# Mutating a minibinder against a Kingella kingae periplasmic protein

The binder covers a mostly helical surface and an adjoining loop on a periplasmic protein from Kingella kingae, where nonpolar side chains lie among glutamines and charged residues. All structures and binding outcomes here are computed predictions, not experimental measurements.

Target sequence: MLVAHVPAEAFSIRPNCDLRTLKLSVPQRVQLQLLRQHYKAESDRIVREIRNNRGGIELSGLFEKGMFDPTYARRVAYERYADEMAQTVEELRFYHDMYQILTPEQQKMWLNLCIKH

Starting binder, 87 residues: MTWKEQFKLMSKEQIILVIIYLIEDLTDPEVEGGLESFNRAFALLSGKTQRVLNKLMKGDKSMTYKEALEAAIEFIETLIAVEKAMQ

A model of the two together, with the target as the first chain:
């Protein structure tokens, strides 16, 4: 479910934000590619750790109880969305670190293009 | 830490991936002047580095760590020099 107008759901930086208009220098382009590689590797590692630690909660156990168990339900919800939360934090970390390699002028442009409307 | 220092800490596979991403960025037809910069830099590279980049553009990763690292360093330094000359 990818809804283009989702202010209350998965909140992310627009994927088609074009960095080419920032006129990055070669050293900046190199640093950006190093960041992309680093954060792809970190994101993959973190997701694997979350999945390895997941308890394997069976959803059927929630419904088979005679009374609603909110603690059980919260654990199901947490396991369901843990990967997405971790991926979002890593995406934000990537863009935060990318922002730091930009000049002040490029930072203003990037915020206007990708964050502010 | 400098980009060169960062590369020395990376595995061969990581170095290769960054080189490939950088080539794709420069040769993107939407990037004005990128292909010209790439072609000029490529022409100035040593034969050894040209062979490494040609292999990578064909998806061939049969090279040593030393070959990949040295190619990355020469490629990037040459790109920087070309960019300055074109300014």
């Amino acid at each position: 479910m990818l809804v283009a107008h989702v202010p209350a759901e998965a909140f992310s930086i627009r994927p088609n934000c074009d960095l080419r208009t920032l006129k990055l220098s070669v050293p900046q382009r190199v640093q950006l590619q190093l960041l992309r590689q680093h954060y792809k590797a970190e994101s993959d590692r973190i997701v694997r750790e979350i999945r390895n630690n997941r308890g394997g909660i069976e959803l059927s156990g929630l419904f088979e109880k005679g009374m609603f168990d909110p603690t059980y339900a919260r654990r199901v919800a947490y396991e369901r969305y843990a990967d997405e939360m971790a991926q979002t934090v890593e995406e934000l970390r990537f863009y935060h670190d990318m922002y730091q390699i930009l000049t002040p002028e490029q930072q203003k442009m990037w915020l206007n293009l990708c964050i502010k409307h | 830490m400098t980009w060169k220092e960062q590369f020395k800490l990376m595995s061969k596979e990581q170095i290769i991936l960054v080189i490939i991403y950088l080539i794709e960025d420069l040769t993107d037809p939407e990037v004005e002047g990128g292909l010209e910069s790439f072609n000029r830099a490529f022409a100035l590279l040593s034969g050894k580095t040209q062979r490494v980049l040609n292999k990578l553009m064909k998806g061939d990763k049969s090279m040593t760590y030393k070959e990949a690292l040295e190619a990355a360093i020469e490629f990037i330094e040459t790109l920087i020099a070309v960019e300055k000359a074109m300014q």

Each trial mutates the best design so far, initially this starting binder, and is compared with it.

## Trial 1: Q14Y

Would I regret ordering Q14Y? Probably; predicted binding gets worse. Gln14, in binder helix 2, only grazes target Gln37. The variant cannot be placed reliably on the target, so contacts do not explain the loss.

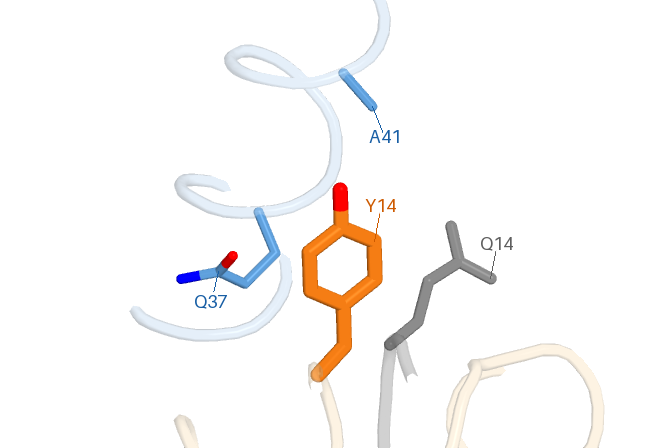
Q14Y beside target Gln37 and Ala41, with the old side chain gray, the new one orange and target residues blue. The close-ups each come from a single predicted structure, whose polar contacts are dashed; only those that persist from model to model count as bonds in the text.

## Trial 2: E83M

Is predicted binding stronger or weaker with E83M? Weaker. Glu83, in binder helix 5, lightly touches target Leu24, Ser25 and Val26. Methionine removes its charge, but the modelled complex is too uncertain to show what that changes.

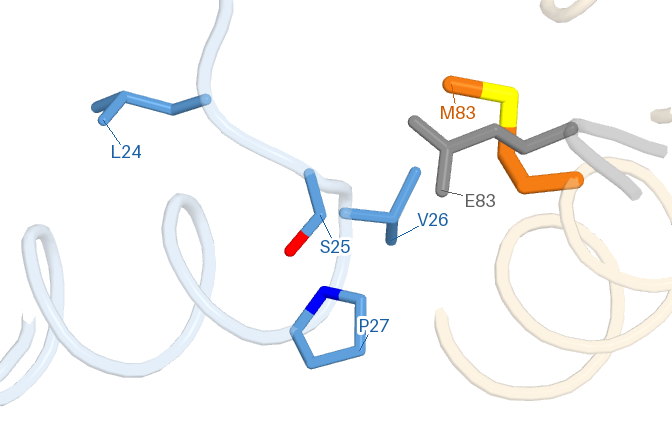
E83M beside target Leu24, Ser25, Val26 and Pro27.

## Trial 3: D28I

Is D28I an upgrade in predicted binding? No, it is a sideways move. Asp28, in a binder loop, forms a salt bridge with target Arg20, which isoleucine merely brushes. Binder Leu17 also loses its packing against target Gln37. The bridge seems dispensable here.

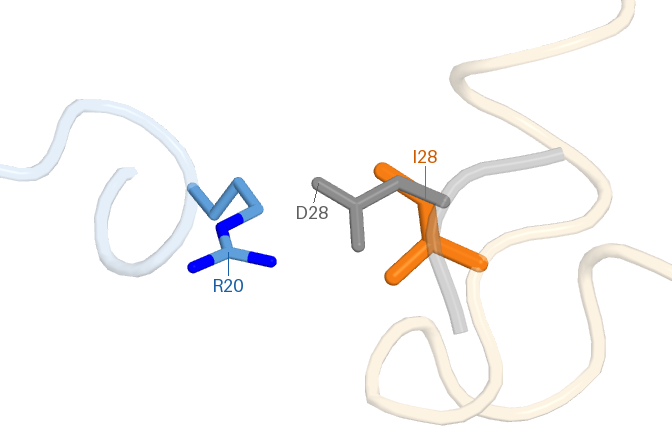
D28I beside target Arg20.

## Trial 4: L17T, Y21D and E83V

Do L17T, Y21D and E83V strengthen predicted binding? No, it stays about the same. In binder helix 2, Leu17 and Tyr21 rest against target Gln37 and Gln33, respectively, and their shorter replacements hardly reach. Binder Val83 gains nonpolar contact with target Val26, so gains and losses may cancel.

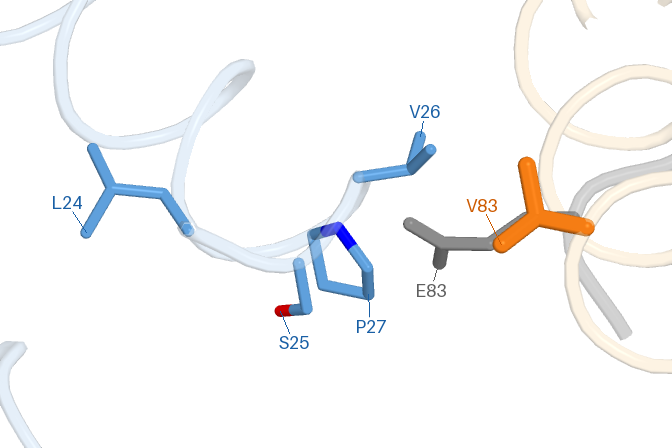
E83V beside target Leu24, Ser25, Val26 and Pro27.

## Trial 5: M1N and L17T

Would I regret ordering M1N with L17T? Not really; predicted binding is essentially unchanged. At the binder's tip, Met1 skims target Gln31, while asparagine finds no lasting partner. Binder Thr17 leans on target Gln37 as leucine does, which may be why little changes.

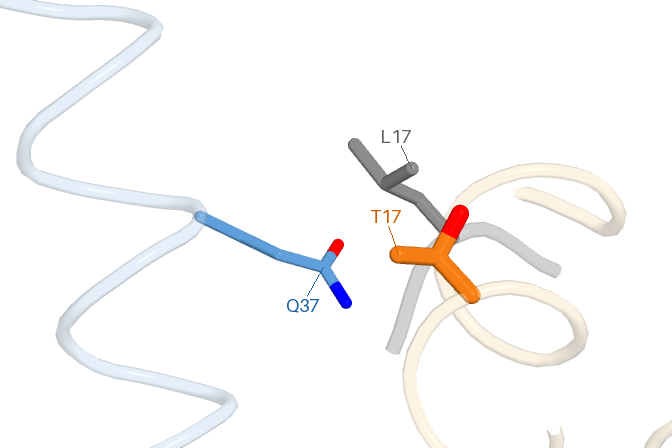
L17T beside target Gln37.

## Trial 6: I80K

Which word fits predicted binding with I80K, stronger or weaker? Weaker. Ile80, in binder helix 5, sits against target Val26 and Pro27. A charge plausibly suits this nonpolar patch poorly, though there is no dependable model of the lysine's contacts.

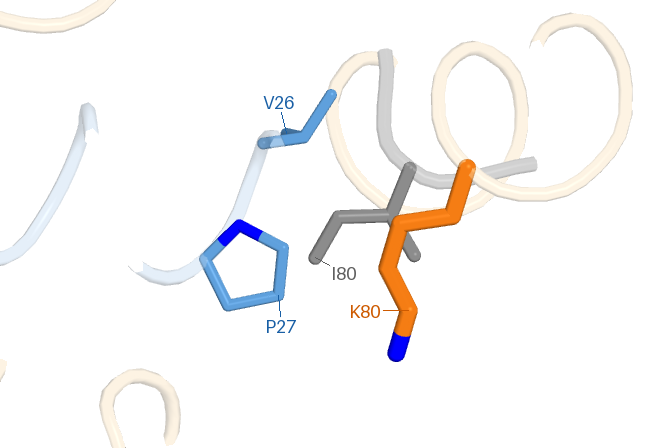
I80K beside target Val26 and Pro27.

## Trial 7: Q6G, L22V and L26K

Are Q6G, L22V and L26K an upgrade? No, they are a large downgrade in predicted binding. Gln6, in binder helix 1, hydrogen-bonds to target Gln31 and lies against Leu34. In binder helix 2, Leu22 presses on target Arg29 and Leu26 grazes it.

The variant has no reliable placement. Glycine may loosen the helix, valine may fall short, and lysine may repel the arginine, but no mutation can be blamed individually.

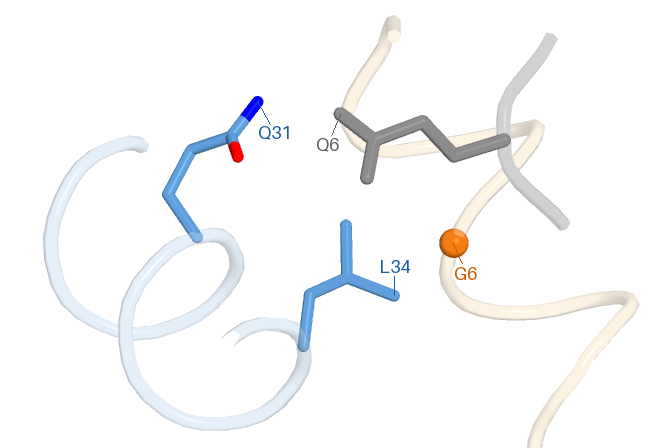
Q6G beside target Gln31 and Leu34.

## Trial 8: Q14I

Does Q14I strengthen predicted binding? No, it stays about level. Isoleucine fits more closely against target Gln37 than glutamine does. Losses elsewhere may offset this: binder Gln6 gives up its hydrogen bond to target Gln31, and binder Leu17 and Val31 stop packing against target Gln37 and Arg20, respectively.

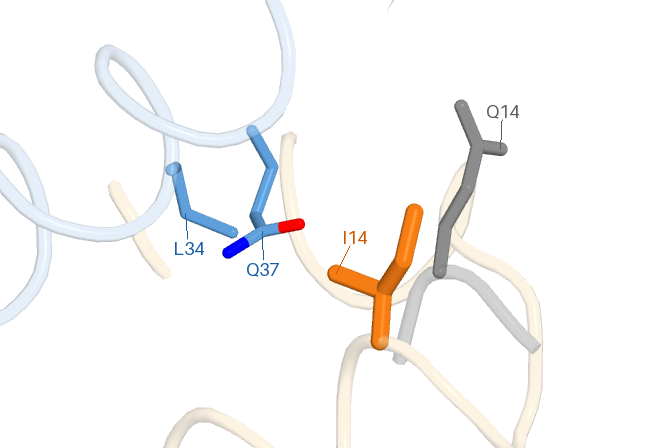
Q14I beside target Leu34 and Gln37.

## Trial 9: M1T and Q6F

Would I regret ordering M1T with Q6F? Probably; computed binding worsens. Binder Met1 scarcely meets target Gln31, whereas binder Gln6 makes a hydrogen bond to it that phenylalanine cannot. Trial 8 loses that bond without apparent cost, so ring bulk or M1T may matter instead. The new contacts are too uncertain to tell.

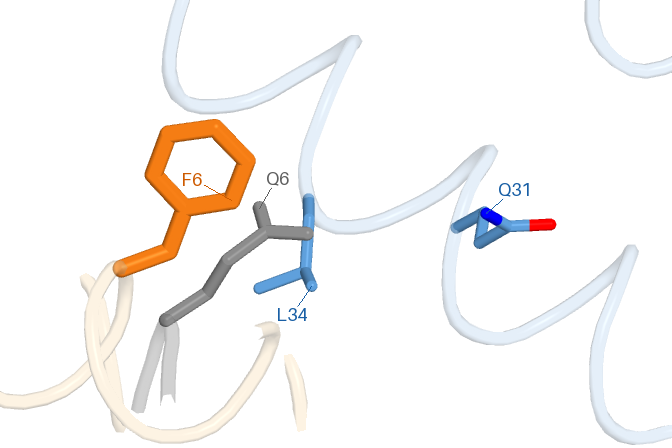
Q6F beside target Gln31 and Leu34.

## Trial 10: F7M

Is predicted binding stronger or weaker with F7M? Neither; it is about equal. Phe7, in binder helix 1, covers target Val30 and Leu34. Methionine only brushes Leu34, and the hydrogen bond from binder Gln6 to target Gln31 disappears. The aromatic ring appears unnecessary.

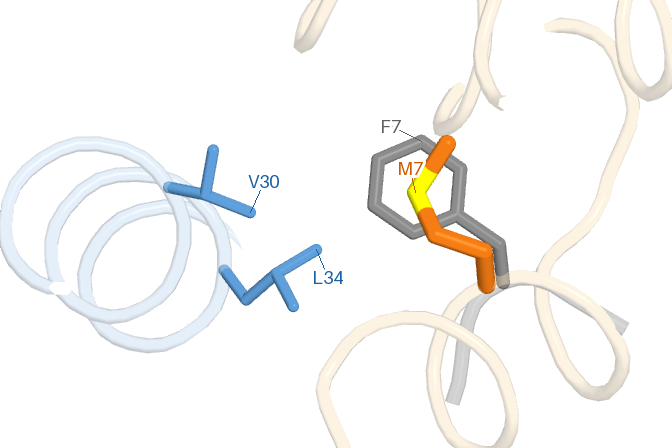
F7M beside target Val30 and Leu34.

## Trial 11: L17A, L26E and D28T

Are L17A, L26E and D28T an upgrade? No, predicted binding moves sideways, and the start remains the best design so far. Binder Ala17 loses most contact with target Gln37, and binder Thr28 cannot form the salt bridge to target Arg20. In possible compensation, target Arg29 gains a salt bridge from binder Glu26 and packing from binder Tyr21.

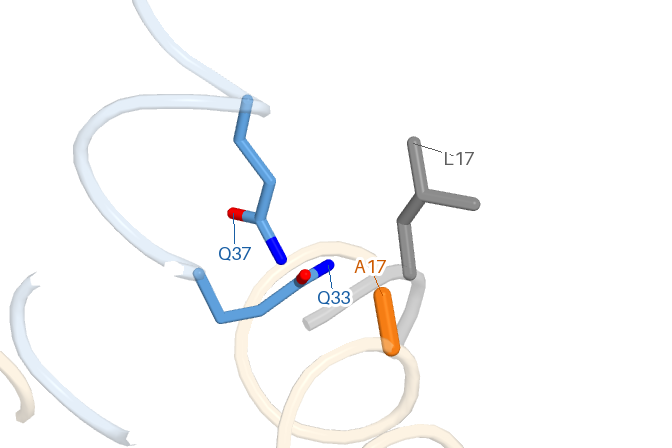
L17A beside target Gln33 and Gln37.

## Trial 12: F7L and L17N

Do F7L and L17N strengthen predicted binding? Yes, and both are carried forward. Binder Leu7 keeps contact with target Leu34 but lets go of Val30. Binder Asn17 still lies against target Gln37 and adds a hydrogen bond, which leucine's side chain cannot make.

Elsewhere, binder Asp25 meets target Arg29, while packing is lost between binder Tyr21 and target Gln33, and from binder Leu79 and Ile80 to target Val26. The pairing of amides may drive the gain, but neither mutation is tested alone.

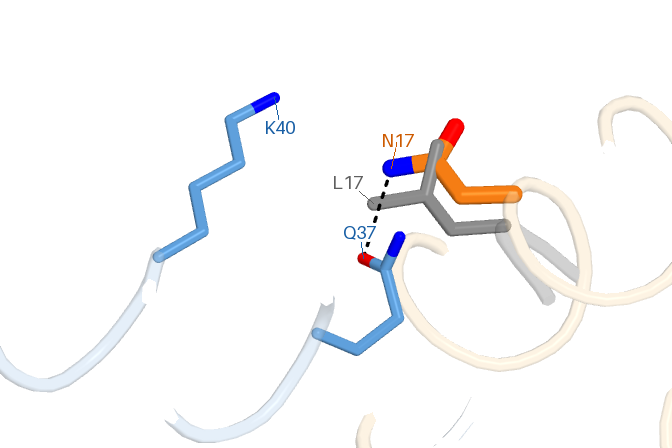
L17N beside target Gln37 and Lys40.

## Trial 13: L7K

Would I regret ordering L7K? Probably; predicted binding drops, so binder Leu7 stays. Leucine rests on target Leu34, while lysine makes no stable contact. Binder Val18 and Leu22 also lose their packing against target Gln33 and Arg29, and binder Glu83 loses a hydrogen bond to the backbone of target Val26. Since phenylalanine, methionine and leucine are all tolerated, position 7 seems to need a nonpolar side chain.

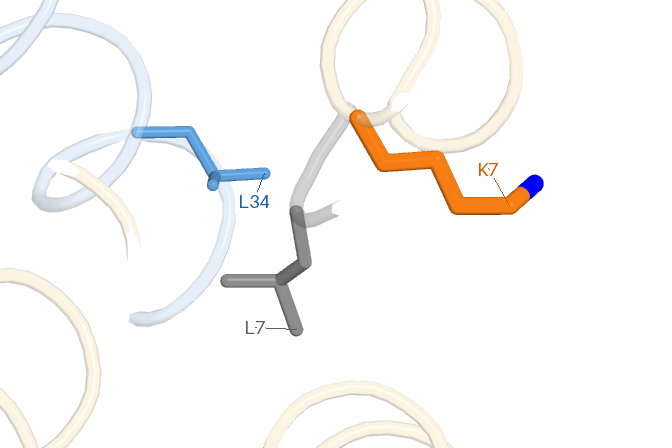
L7K beside target Leu34.

## Trial 14: Y21N, E30R and T78V

Is predicted binding stronger or weaker with Y21N, E30R and T78V? Stronger, and all three are kept. Binder Tyr21 by now only skims target Gln33 and Gln37, whereas asparagine nestles against Gln33 and hydrogen-bonds to it. That glutamine also gains a hydrogen bond from binder Asp25 and packing from binder Leu22. Binder Gln14 settles against target Gln37, although binder Val18 and Asp25 ease off target Leu34 and Arg29.

In the binder's loop, Glu30 forms a salt bridge with target Arg20 but lies near the like charge of target Asp18. Arginine keeps the packing against Arg20, now with like charges side by side. Position 78, in binder helix 5, has no lasting target contact before or after. The network around target Gln33 may explain the gain, but the mutations' shares cannot be separated.

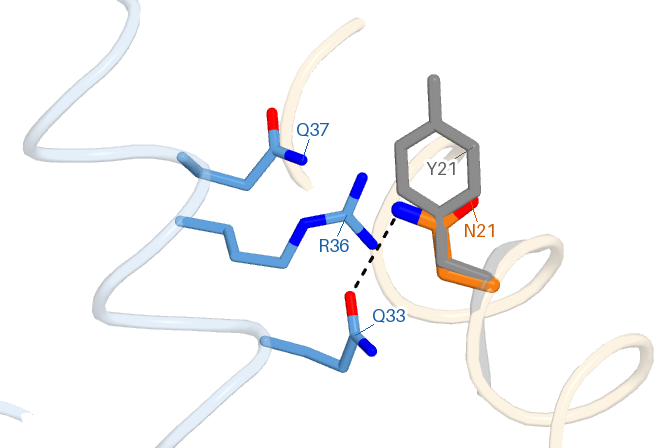
Y21N beside target Gln33, Arg36 and Gln37.

## Trial 15: N21G

Is N21G an upgrade in predicted binding? Yes, and it is carried forward. Glycine gives up asparagine's hydrogen bond and nearly all contact with target Gln33. Meanwhile, binder Asp25 gains a salt bridge with target Arg20, and binder Val31 meets target Arg29. The local contacts do not explain the gain; perhaps removing the side chain lets neighboring residues settle closer.

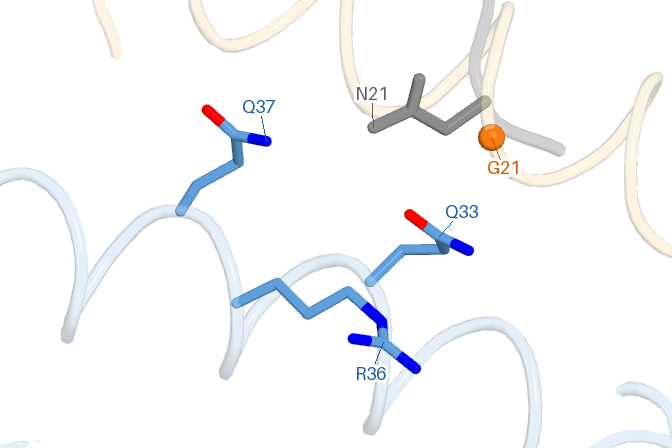
N21G beside target Gln33, Arg36 and Gln37.

## Trial 16: G21S, L26V and E32D

Do G21S, L26V and E32D strengthen predicted binding? No, it gets far weaker, and none is kept. Binder Ser21 sits more firmly against target Gln33 than glycine does, while binder Val26 and loop residue Asp32 lose their predecessors' faint contacts with target Arg29 and Lys23.

Binder Gln14, Val18 and Leu22 lose their packing against target Gln37, Gln33 and Arg29, respectively, although other contacts with target Gln31, Leu34 and Arg29 return. Helix 2 may be shifting, but no single mutation is shown to be responsible.

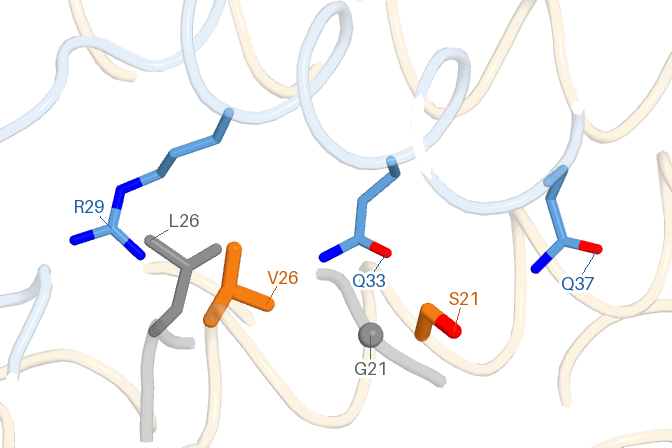
G21S and L26V beside target Arg29, Gln33 and Gln37.

## What this target wants from a binder

The best design overall comes from trial 15 and is predicted to bind far better than the start. Relative to the start, it carries F7L, L17N, Y21G, E30R and T78V.

Final sequence: MTWKEQLKLMSKEQIINVIIGLIEDLTDPRVEGGLESFNRAFALLSGKTQRVLNKLMKGDKSMTYKEALEAAIEFIEVLIAVEKAMQ

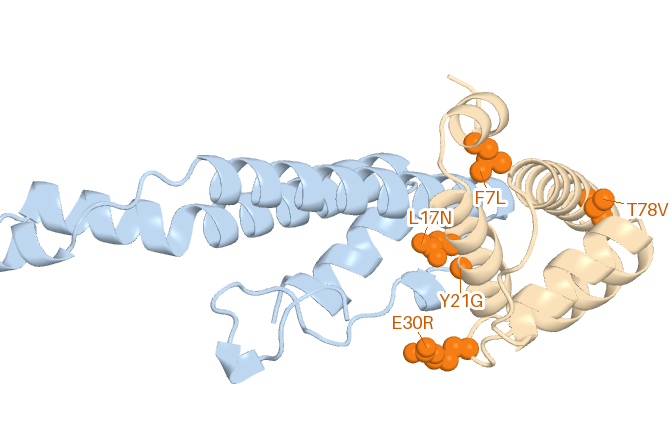
The whole final complex, with the target pale blue, the binder pale orange and side chains that differ from the start as orange spheres.

The predictions favor mostly nonpolar cover for the target's nonpolar residues. Binder Gln6, Leu7 and Met10 surround target Leu34; binder Trp3, Leu22 and Ile76 cover target Val30; and binder Leu79 meets target Val26, whose backbone hydrogen-bonds to binder Glu83.

Along the polar stretch, they favor short polar partners, with glycine at binder position 21. Binder Asn17 hydrogen-bonds to target Gln37, while binder Asp25 hydrogen-bonds to target Gln33 and forms salt bridges with target Arg20 and Arg29. In the binder's loop, Asp28 pairs with target Arg20, though it seems replaceable in the starting design, and Arg30 pairs with target Asp18.

The predictions disfavor lysine at binder positions 7 and 80, tyrosine at 14 and methionine at 83. They also argue for caution in replacing binder Gln6, Gly21 or Leu22, although those losses appear only alongside other mutations.